Scientist: The target is an IrrE N-terminal-like domain-containing protein from Secundilactobacillus.

Target sequence: MNDYLEAMLNFAFDHNISCQLTNVLSIHTPSGAYPQERRLVINTSWYKPNQLPFIAAHEISHILHEDDGILYFHTDSTRSIEGSADRAAVALLVDEYHKRNDEIPNYVNFMRDFEIPASLEDVVKKELRNQYM

Starting minibinder sequence: NNEEEIIWVINLIEEVIERIKEYKEKAKKAKDPKEKRRIEKIIAFLEDLLPLSKAALKRMLKRARQ

A model of the two together, with the target as the first chain:
Amino acid sequence: MNDYLEAMLNFAFDHNISCQLTNVLSIHTPSGAYPQERRLVINTSWYKPNQLPFIAAHEISHILHEDDGILYFHTDSTRSIEGSADRAAVALLVDEYHKRNDEIPNYVNFMRDFEIPASLEDVVKKELRNQYM
Amino acid sequence: NNEEEIIWVINLIEEVIERIKEYKEKAKKAKDPKEKRRIEKIIAFLEDLLPLSKAALKRMLKRARQ
């Protein structure tokens, strides 16, 4: 899991996104993206540590899609603009997984291992098929 | 939805202010120079994040009035 977080941070760096990790905030303080500043703050004390790669990918996607938000927190995946960022986040994560794994994973295991919200099941299935063709 | 995000930013700002106070006290009590430098880096991060978050809140409040 930490290798995947590192890969997401490297991807952010390659896209001129300033990333900061901190462990001094509460375990329930959500990570956030500041799109206008192209800045990402990841709370590594987050109570779901295996979710951090998905959280990073999600916040990166807010910045790359040039959403008109001022500050995004990872709290709700059902809004329309969040849905676009969620799909892009899954794509980034699946791409990185594919670089390290030749065989398509079971999507249930993939979602459990990265703590991906259940509402994204169809997105995960589609992205796995698309990338592993 | 803007109202919920405003509450979250306010909570973040309050937490950052409290952490700055806590780590400044820790820096005063630190006897090991290496530990003191580590704490000072944490304070520098928090003092950088605070104005960024306050600016975000100000923009959110201005947008909400439109």

Every structure and outcome here comes from computational prediction, not measurement.

The first candidate is I42R+M60I+R63L. Binder Ile42 touches target Val24, Met60 rests on target Ile70 and Leu71, and Arg63 touches Ile70 and hydrogen-bonds to the target's Asp68 backbone. What happens?

Colleague: It is far inferior by the score. Arg42 still reaches Val24, but Ile60 loses Leu71, and leucine cannot donate the bond to Asp68. Binder Val9 and Leu12 also leave target Phe73, suggesting the disturbance spreads. The start remains our baseline.

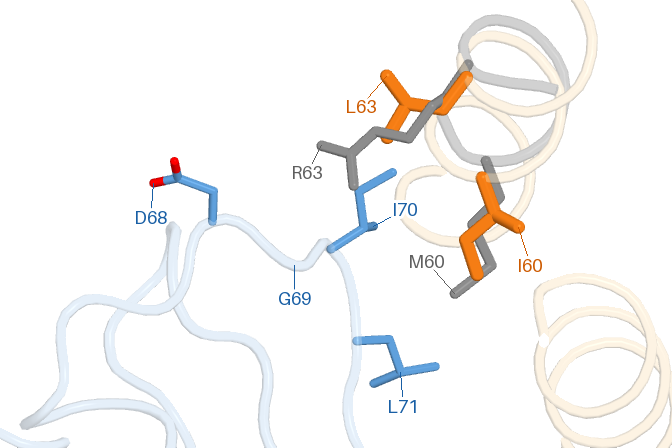
M60I+R63L near target Asp68, Ile70 and Leu71, with old side chains gray, new ones orange and target residues blue. The close-ups each come from a single predicted structure, whose polar contacts are dashed; the text follows the consensus of the predictions, so the two can differ.

Scientist: What about R19E+I42L? Binder Arg19 hydrogen-bonds to the backbone of target Val24, the residue Ile42 touches.

Colleague: By the score, that is far inferior, with no reliable binding mode predicted. Glutamate cannot donate a hydrogen bond to a backbone carbonyl, a plausible cause, though Leu42 may contribute.

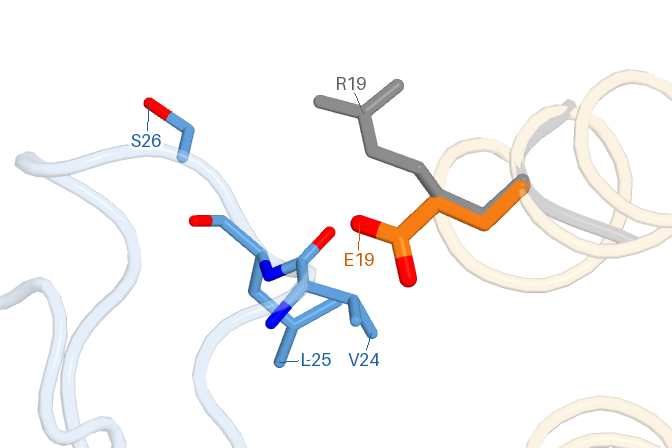
R19E laid onto the earlier pose, beside target Val24, Leu25 and Ser26.

Scientist: Next is D48N+L49Q+S53H. Binder Asp48 forms a salt bridge with target Arg39, while Leu49 touches target Tyr34 and Ser53 hydrogen-bonds to it.

Colleague: This candidate is inferior by the score. Neutral Asn48 loses the bridge, Gln49 bonds to target Gln20, and His53 keeps a bond to Tyr34. The binder shifts, pulling its Trp8 and Val9 off target Phe73, which the polar contacts apparently cannot offset.

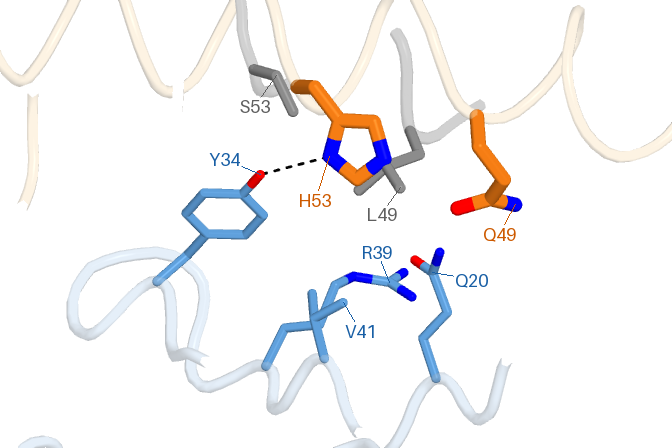
L49Q+S53H with target Gln20, Tyr34, Arg39 and Val41.

Scientist: And L46E+D48E? Binder Leu46 lies against target Val24, and Asp48 pairs with target Arg39.

Colleague: Far inferior by the score, and the binder's placement becomes uncertain. Glu48 preserves the charge, so I suspect the new carboxylate beside nonpolar Val24 more, but the two are not separated.

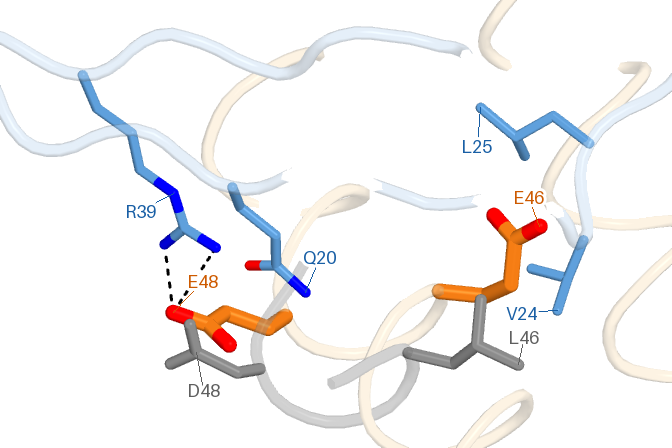
L46E+D48E near target Gln20, Val24, Leu25 and Arg39.

Scientist: Consider V9I+F45L. Binder Val9 touches target Leu71 and Phe73, and Phe45 covers Gln20, Thr22 and Val41 on the target's strands.

Colleague: The score rates it far inferior. The pose moves, Ile9 has no lasting contact, and Leu45 only grazes Gln20. Binder Trp8 and Leu12 lose Phe73 too. Perhaps position 9 has no room for an extra carbon.

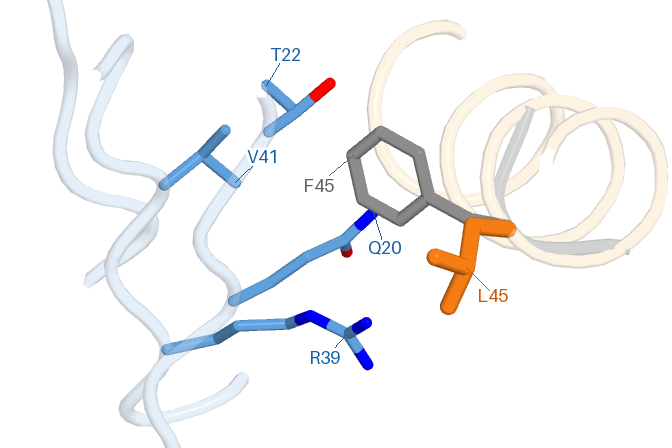
F45L with target Gln20, Thr22, Arg39 and Val41.

Scientist: How does W8F+R19H+M60Q fare? Binder Trp8 sits on target Pro30, Phe73 and Thr75, Arg19 bonds to target Val24, and Met60 covers target Ile70 and Leu71.

Colleague: It is far inferior by the score and yields no trustworthy complex. Histidine may be too short to reach the Val24 backbone, and glutamine is polar for that greasy patch, but three sites change together.

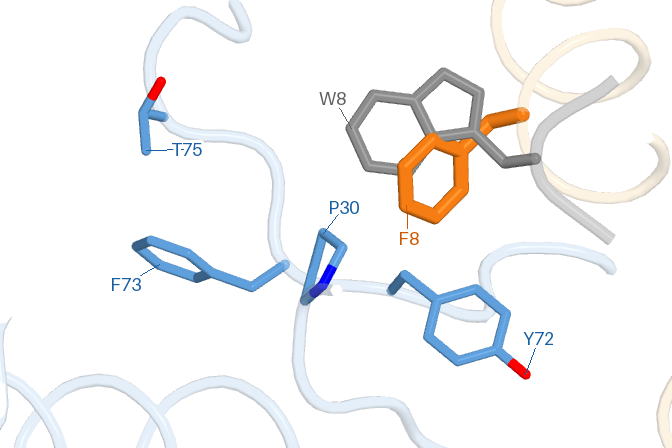
W8F near target Pro30, Tyr72, Phe73 and Thr75.

Scientist: Now E5T+W8M+F45E+R65A. Binder Glu5 grazes target Phe73, Trp8 touches target Pro30, Phe73 and Thr75, Phe45 covers the target's strands, and Arg65 has no regular partner.

Colleague: This is superior by the score and becomes the baseline. Thr5 settles against Phe73, Met8 keeps tryptophan's partners, and Glu45 makes a backbone hydrogen bond with target Gln20. Binder Leu49 moves to target Val41, while the Asp48 bridge and Ser53 bond disappear. Snugger packing around Phe73 may outweigh those losses, though no substitution earns the credit alone.

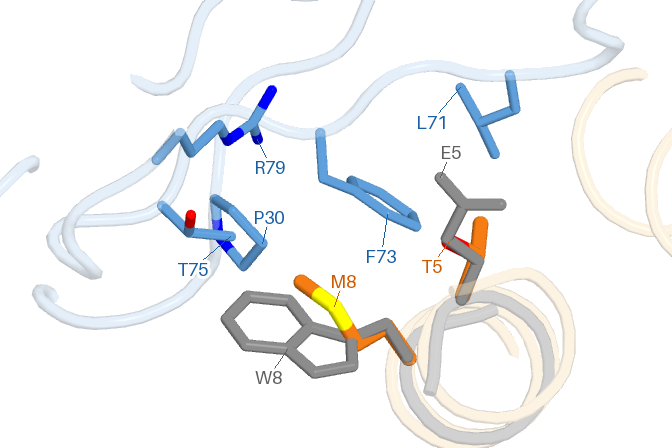
E5T+W8M with target Pro30, Leu71, Phe73, Thr75 and Arg79.

Scientist: What of T5W+L46F+R63F? Binder Thr5 touches target Phe73, Leu46 touches target Val24, and Arg63 holds target Asp68 and Ile70.

Colleague: By the score it is far inferior. Trp5 finds target Leu71, His74, Arg79 and Glu82, and Phe46 adds target Thr22 and Leu25, but Phe63 loses its partners. In the shifted pose, binder Met8, Val9 and Leu12 all leave Phe73. The added bulk seems to displace the first helix.

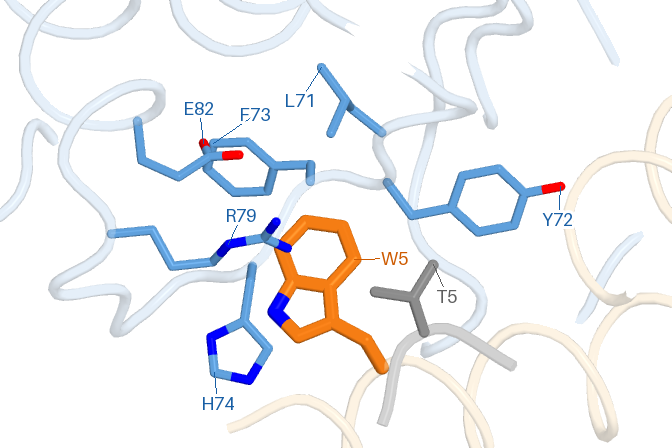
T5W among target Leu71, Phe73, His74, Arg79 and Glu82.

Scientist: Then L52K+R59H+R63K. Binder Leu52 nestles among target Tyr34, Glu37 and Arg39. Arg59 salt-bridges Glu37 and touches target Gln36 and Ile70, and Arg63 bonds to target Asp68.

Colleague: That comes out far inferior by the score, without a dependable pose. Lys52 would bring positive charge beside Arg39, and shorter, mostly neutral His59 would probably lose the bridge.

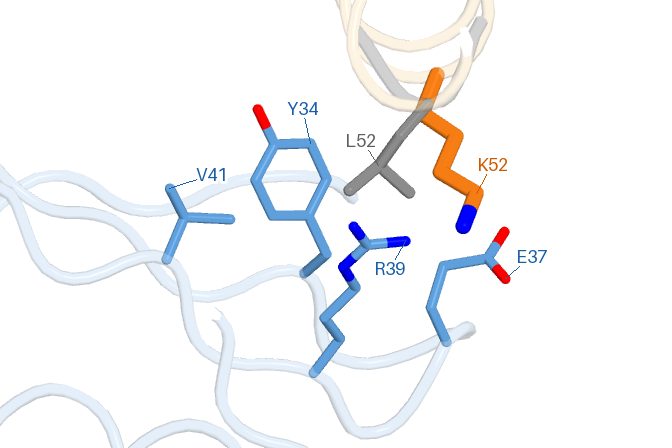
L52K near target Tyr34, Glu37, Arg39 and Val41.

Scientist: And R19Y+Y23F+L49D+R63N? Binder Arg19 and Tyr23 meet target Val24, Leu49 touches target Val41, and Arg63 bonds to target Asp68.

Colleague: The candidate is far inferior by the score, and its docking is unresolved. Both arginines that bond to the target's backbone are gone, and a charge replaces the leucine facing Val41. Any of these could be responsible.

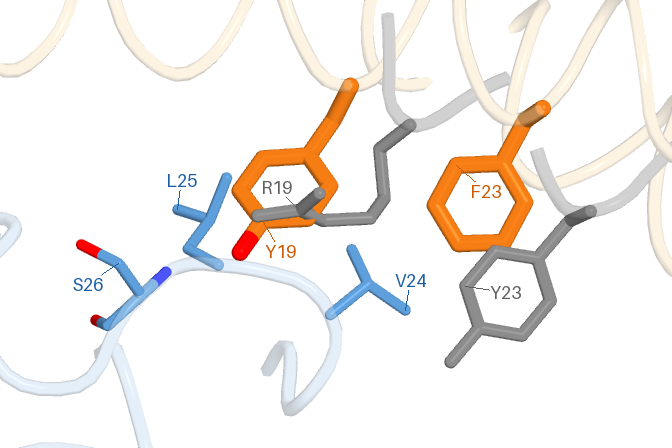
R19Y+Y23F beside target Val24, Leu25 and Ser26.

Scientist: Next comes E45F+P51G. Binder Glu45 has its backbone bond with target Gln20, and Pro51 makes no persistent contact.

Colleague: It is superior by the score, so we carry both forward. The restored Phe45 lies on target Gln20 and Thr22, and binder Asp48 and Ser53 regain their links to target Arg39 and Tyr34. The ring may suit that surface, or removing proline may relax the second helix, although Gly51 stays out of contact.

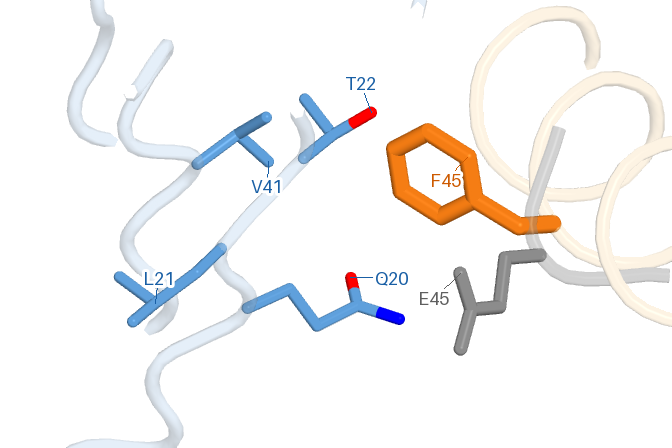
E45F with target Gln20, Leu21, Thr22 and Val41.

Scientist: What about E15F+V16I+L49I? Binder Glu15 touches target Leu25 and hydrogen-bonds to Thr29 and the Ser26 backbone. Val16 brushes Leu25, and Leu49 touches target Val41.

Colleague: The score marks it far inferior. Phe15 lies against Leu25 and Ser26 but cannot make those hydrogen bonds. Ile16 has no stable partner, and Ile49 only skims the target's strands. That target loop probably needs an acceptor.

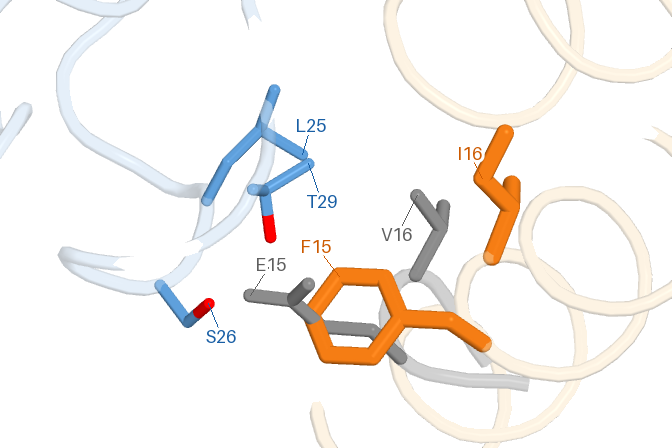
E15F+V16I beside target Leu25, Ser26 and Thr29.

Scientist: And E15R+A56N? Binder Glu15 bonds to that same loop, and Ala56 sits against target Leu71.

Colleague: Far inferior by the score. The binder relocates: Arg15 meets target Asn10, Phe13 and Asp14, and Asn56 meets target Gln20 and Leu21. Binder Thr5 and Met8 lose target Phe73. Arginine cannot replace an acceptor either, and asparagine may crowd the original site.

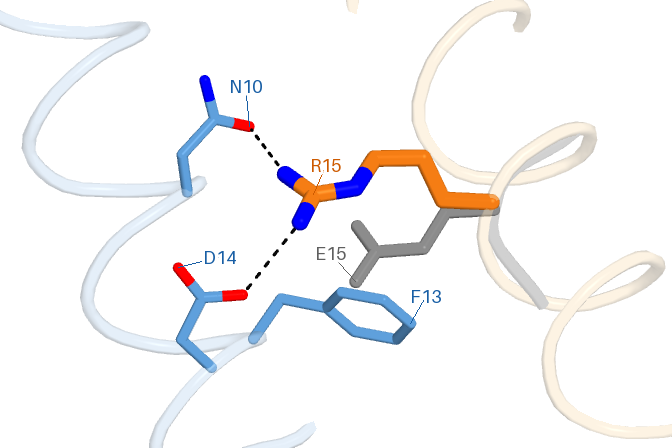
E15R near target Asn10, Phe13 and Asp14, with the old binder laid onto the new pose.

Scientist: Consider Y23L+R59L. Binder Tyr23 touches target Val24. Arg59 hydrogen-bonds to target Gln36, salt-bridges Glu37 and touches Ile70.

Colleague: This pair is inferior by the score. Leu23 falls away from Val24, Leu59 keeps only Ile70, and binder Ala56 loses target Leu71. Leucine seems to mimic arginine's nonpolar stem while missing the work of its charged tip.

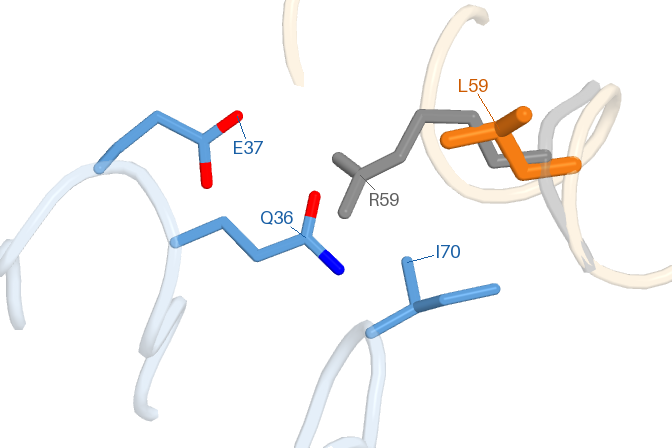
R59L with target Gln36, Glu37 and Ile70.

Scientist: How about V9I+F45M+L49F+L52K? Binder Val9 touches target Leu71 and Phe73, while Phe45, Leu49 and Leu52 line the target's surface around Gln20, Val41 and Tyr34.

Colleague: It proves far inferior by the score, with no convincing placement. Ile9 and Lys52 each recur from an inferior candidate, which raises suspicion of crowding and misplaced charge without isolating either.

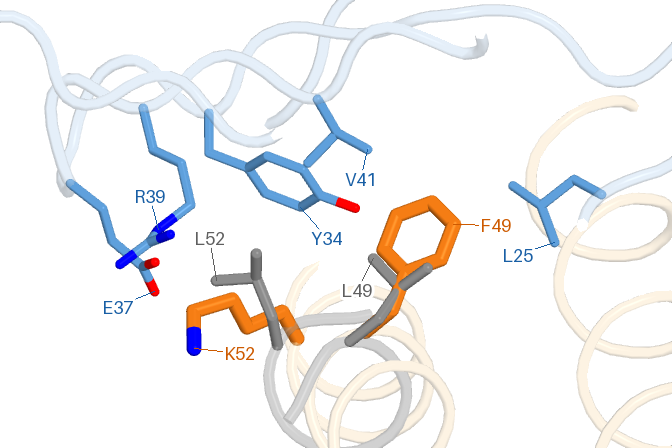
L49F+L52K near target Tyr34, Glu37, Arg39 and Val41.

Scientist: Now V9A+R19K+E47Y. Binder Val9 touches target Leu71 and Phe73, Arg19 bonds to the target's Val24 backbone, and Glu47 has no consistent contact.

Colleague: By the score this is superior, making it the baseline. Ala9 keeps Phe73, Lys19 preserves the bond, and Tyr47 stays off the target. Binder Ala56 gains target Tyr34, while Leu46 loosens from Val24. A smaller residue 9 may let the helix sit closer, but the contacts do not clearly explain the gain.

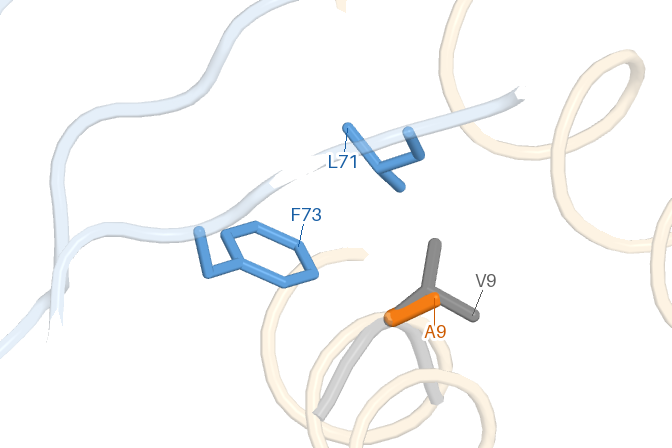
V9A with target Leu71 and Phe73.

Scientist: And T5S+M8Y+L12I+L46A? Binder Thr5, Met8 and Leu12 surround target Phe73, with Thr5 also on Leu71 and Met8 on Pro30. Leu46 just brushes target Val24.

Colleague: That is far inferior by the score. Ser5 and Tyr8 bond to the target backbone at Ile70 and Pro30, respectively, Ile12 only grazes target Thr29 and Tyr34, and Ala46 makes no lasting contact. Binder Ala9 also loses Phe73. The new bonds apparently cannot replace that nonpolar cluster.

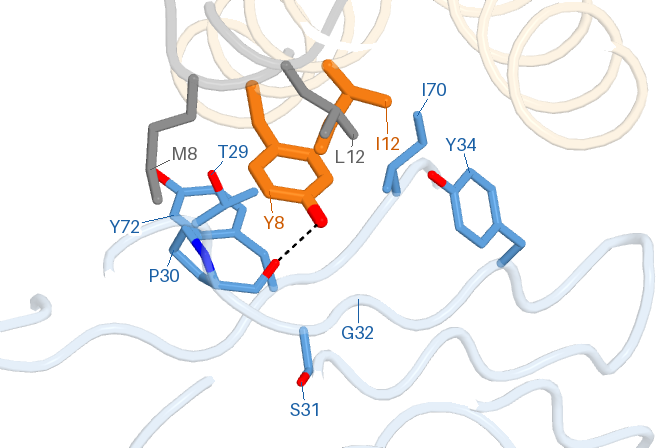
M8Y+L12I near target Thr29, Pro30, Tyr34, Ile70 and Tyr72.

Scientist: Which design is best overall?

Colleague: The baseline carrying E5T+W8M+V9A+R19K+E47Y+P51G+R65A, with Phe45 restored. It is far superior to the start by the score, and its interface is predicted with confidence.

Final sequence: NNEETIIMAINLIEEVIEKIKEYKEKAKKAKDPKEKRRIEKIIAFLYDLLGLSKAALKRMLKRAAQ

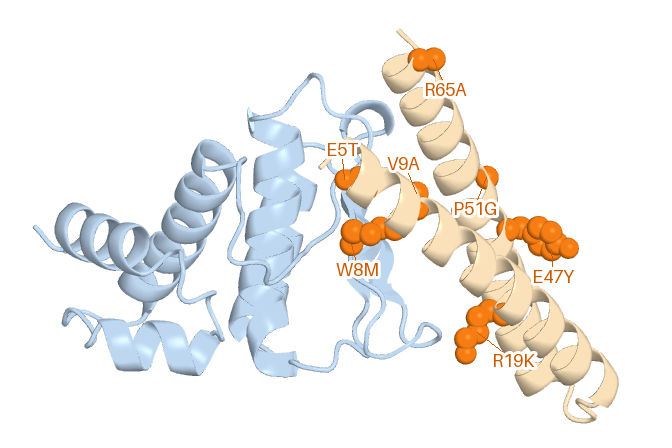
The final complex, target pale blue and binder pale orange, with side chains that differ from the start as orange spheres.

Scientist: So what does this target want from a binder?

Colleague: On the binder's first helix, the predictions favor a close fit around target Phe73: compact Thr5 and Ala9, flexible Met8 and nonpolar Leu12. They also favor an acceptor, Glu15, for the target's Ser26 and Thr29, and a long donor, lysine or arginine, at 19 for its Val24 backbone. Binder Tyr23 and Ile42 cover Val24 itself.

On the second helix, they favor Phe45, Leu49 and Leu52 against the target's strands, with small Ala56 and nonpolar Met60 by target Leu71. Binder Arg59 pairs with target Glu37, and Arg63 with the target's Asp68 backbone. Binder Asp48 and Ser53 link to target Arg39 and Tyr34, although one superior candidate lacks both links.

They disfavor extra bulk at binder positions 5 and 9, charges at 46, 49 or 52, and losing the polar groups at 15, 19, 59 or 63. New contacts do not appear to compensate for leaving target Phe73. Since every candidate combines substitutions, each single-position preference remains an inference.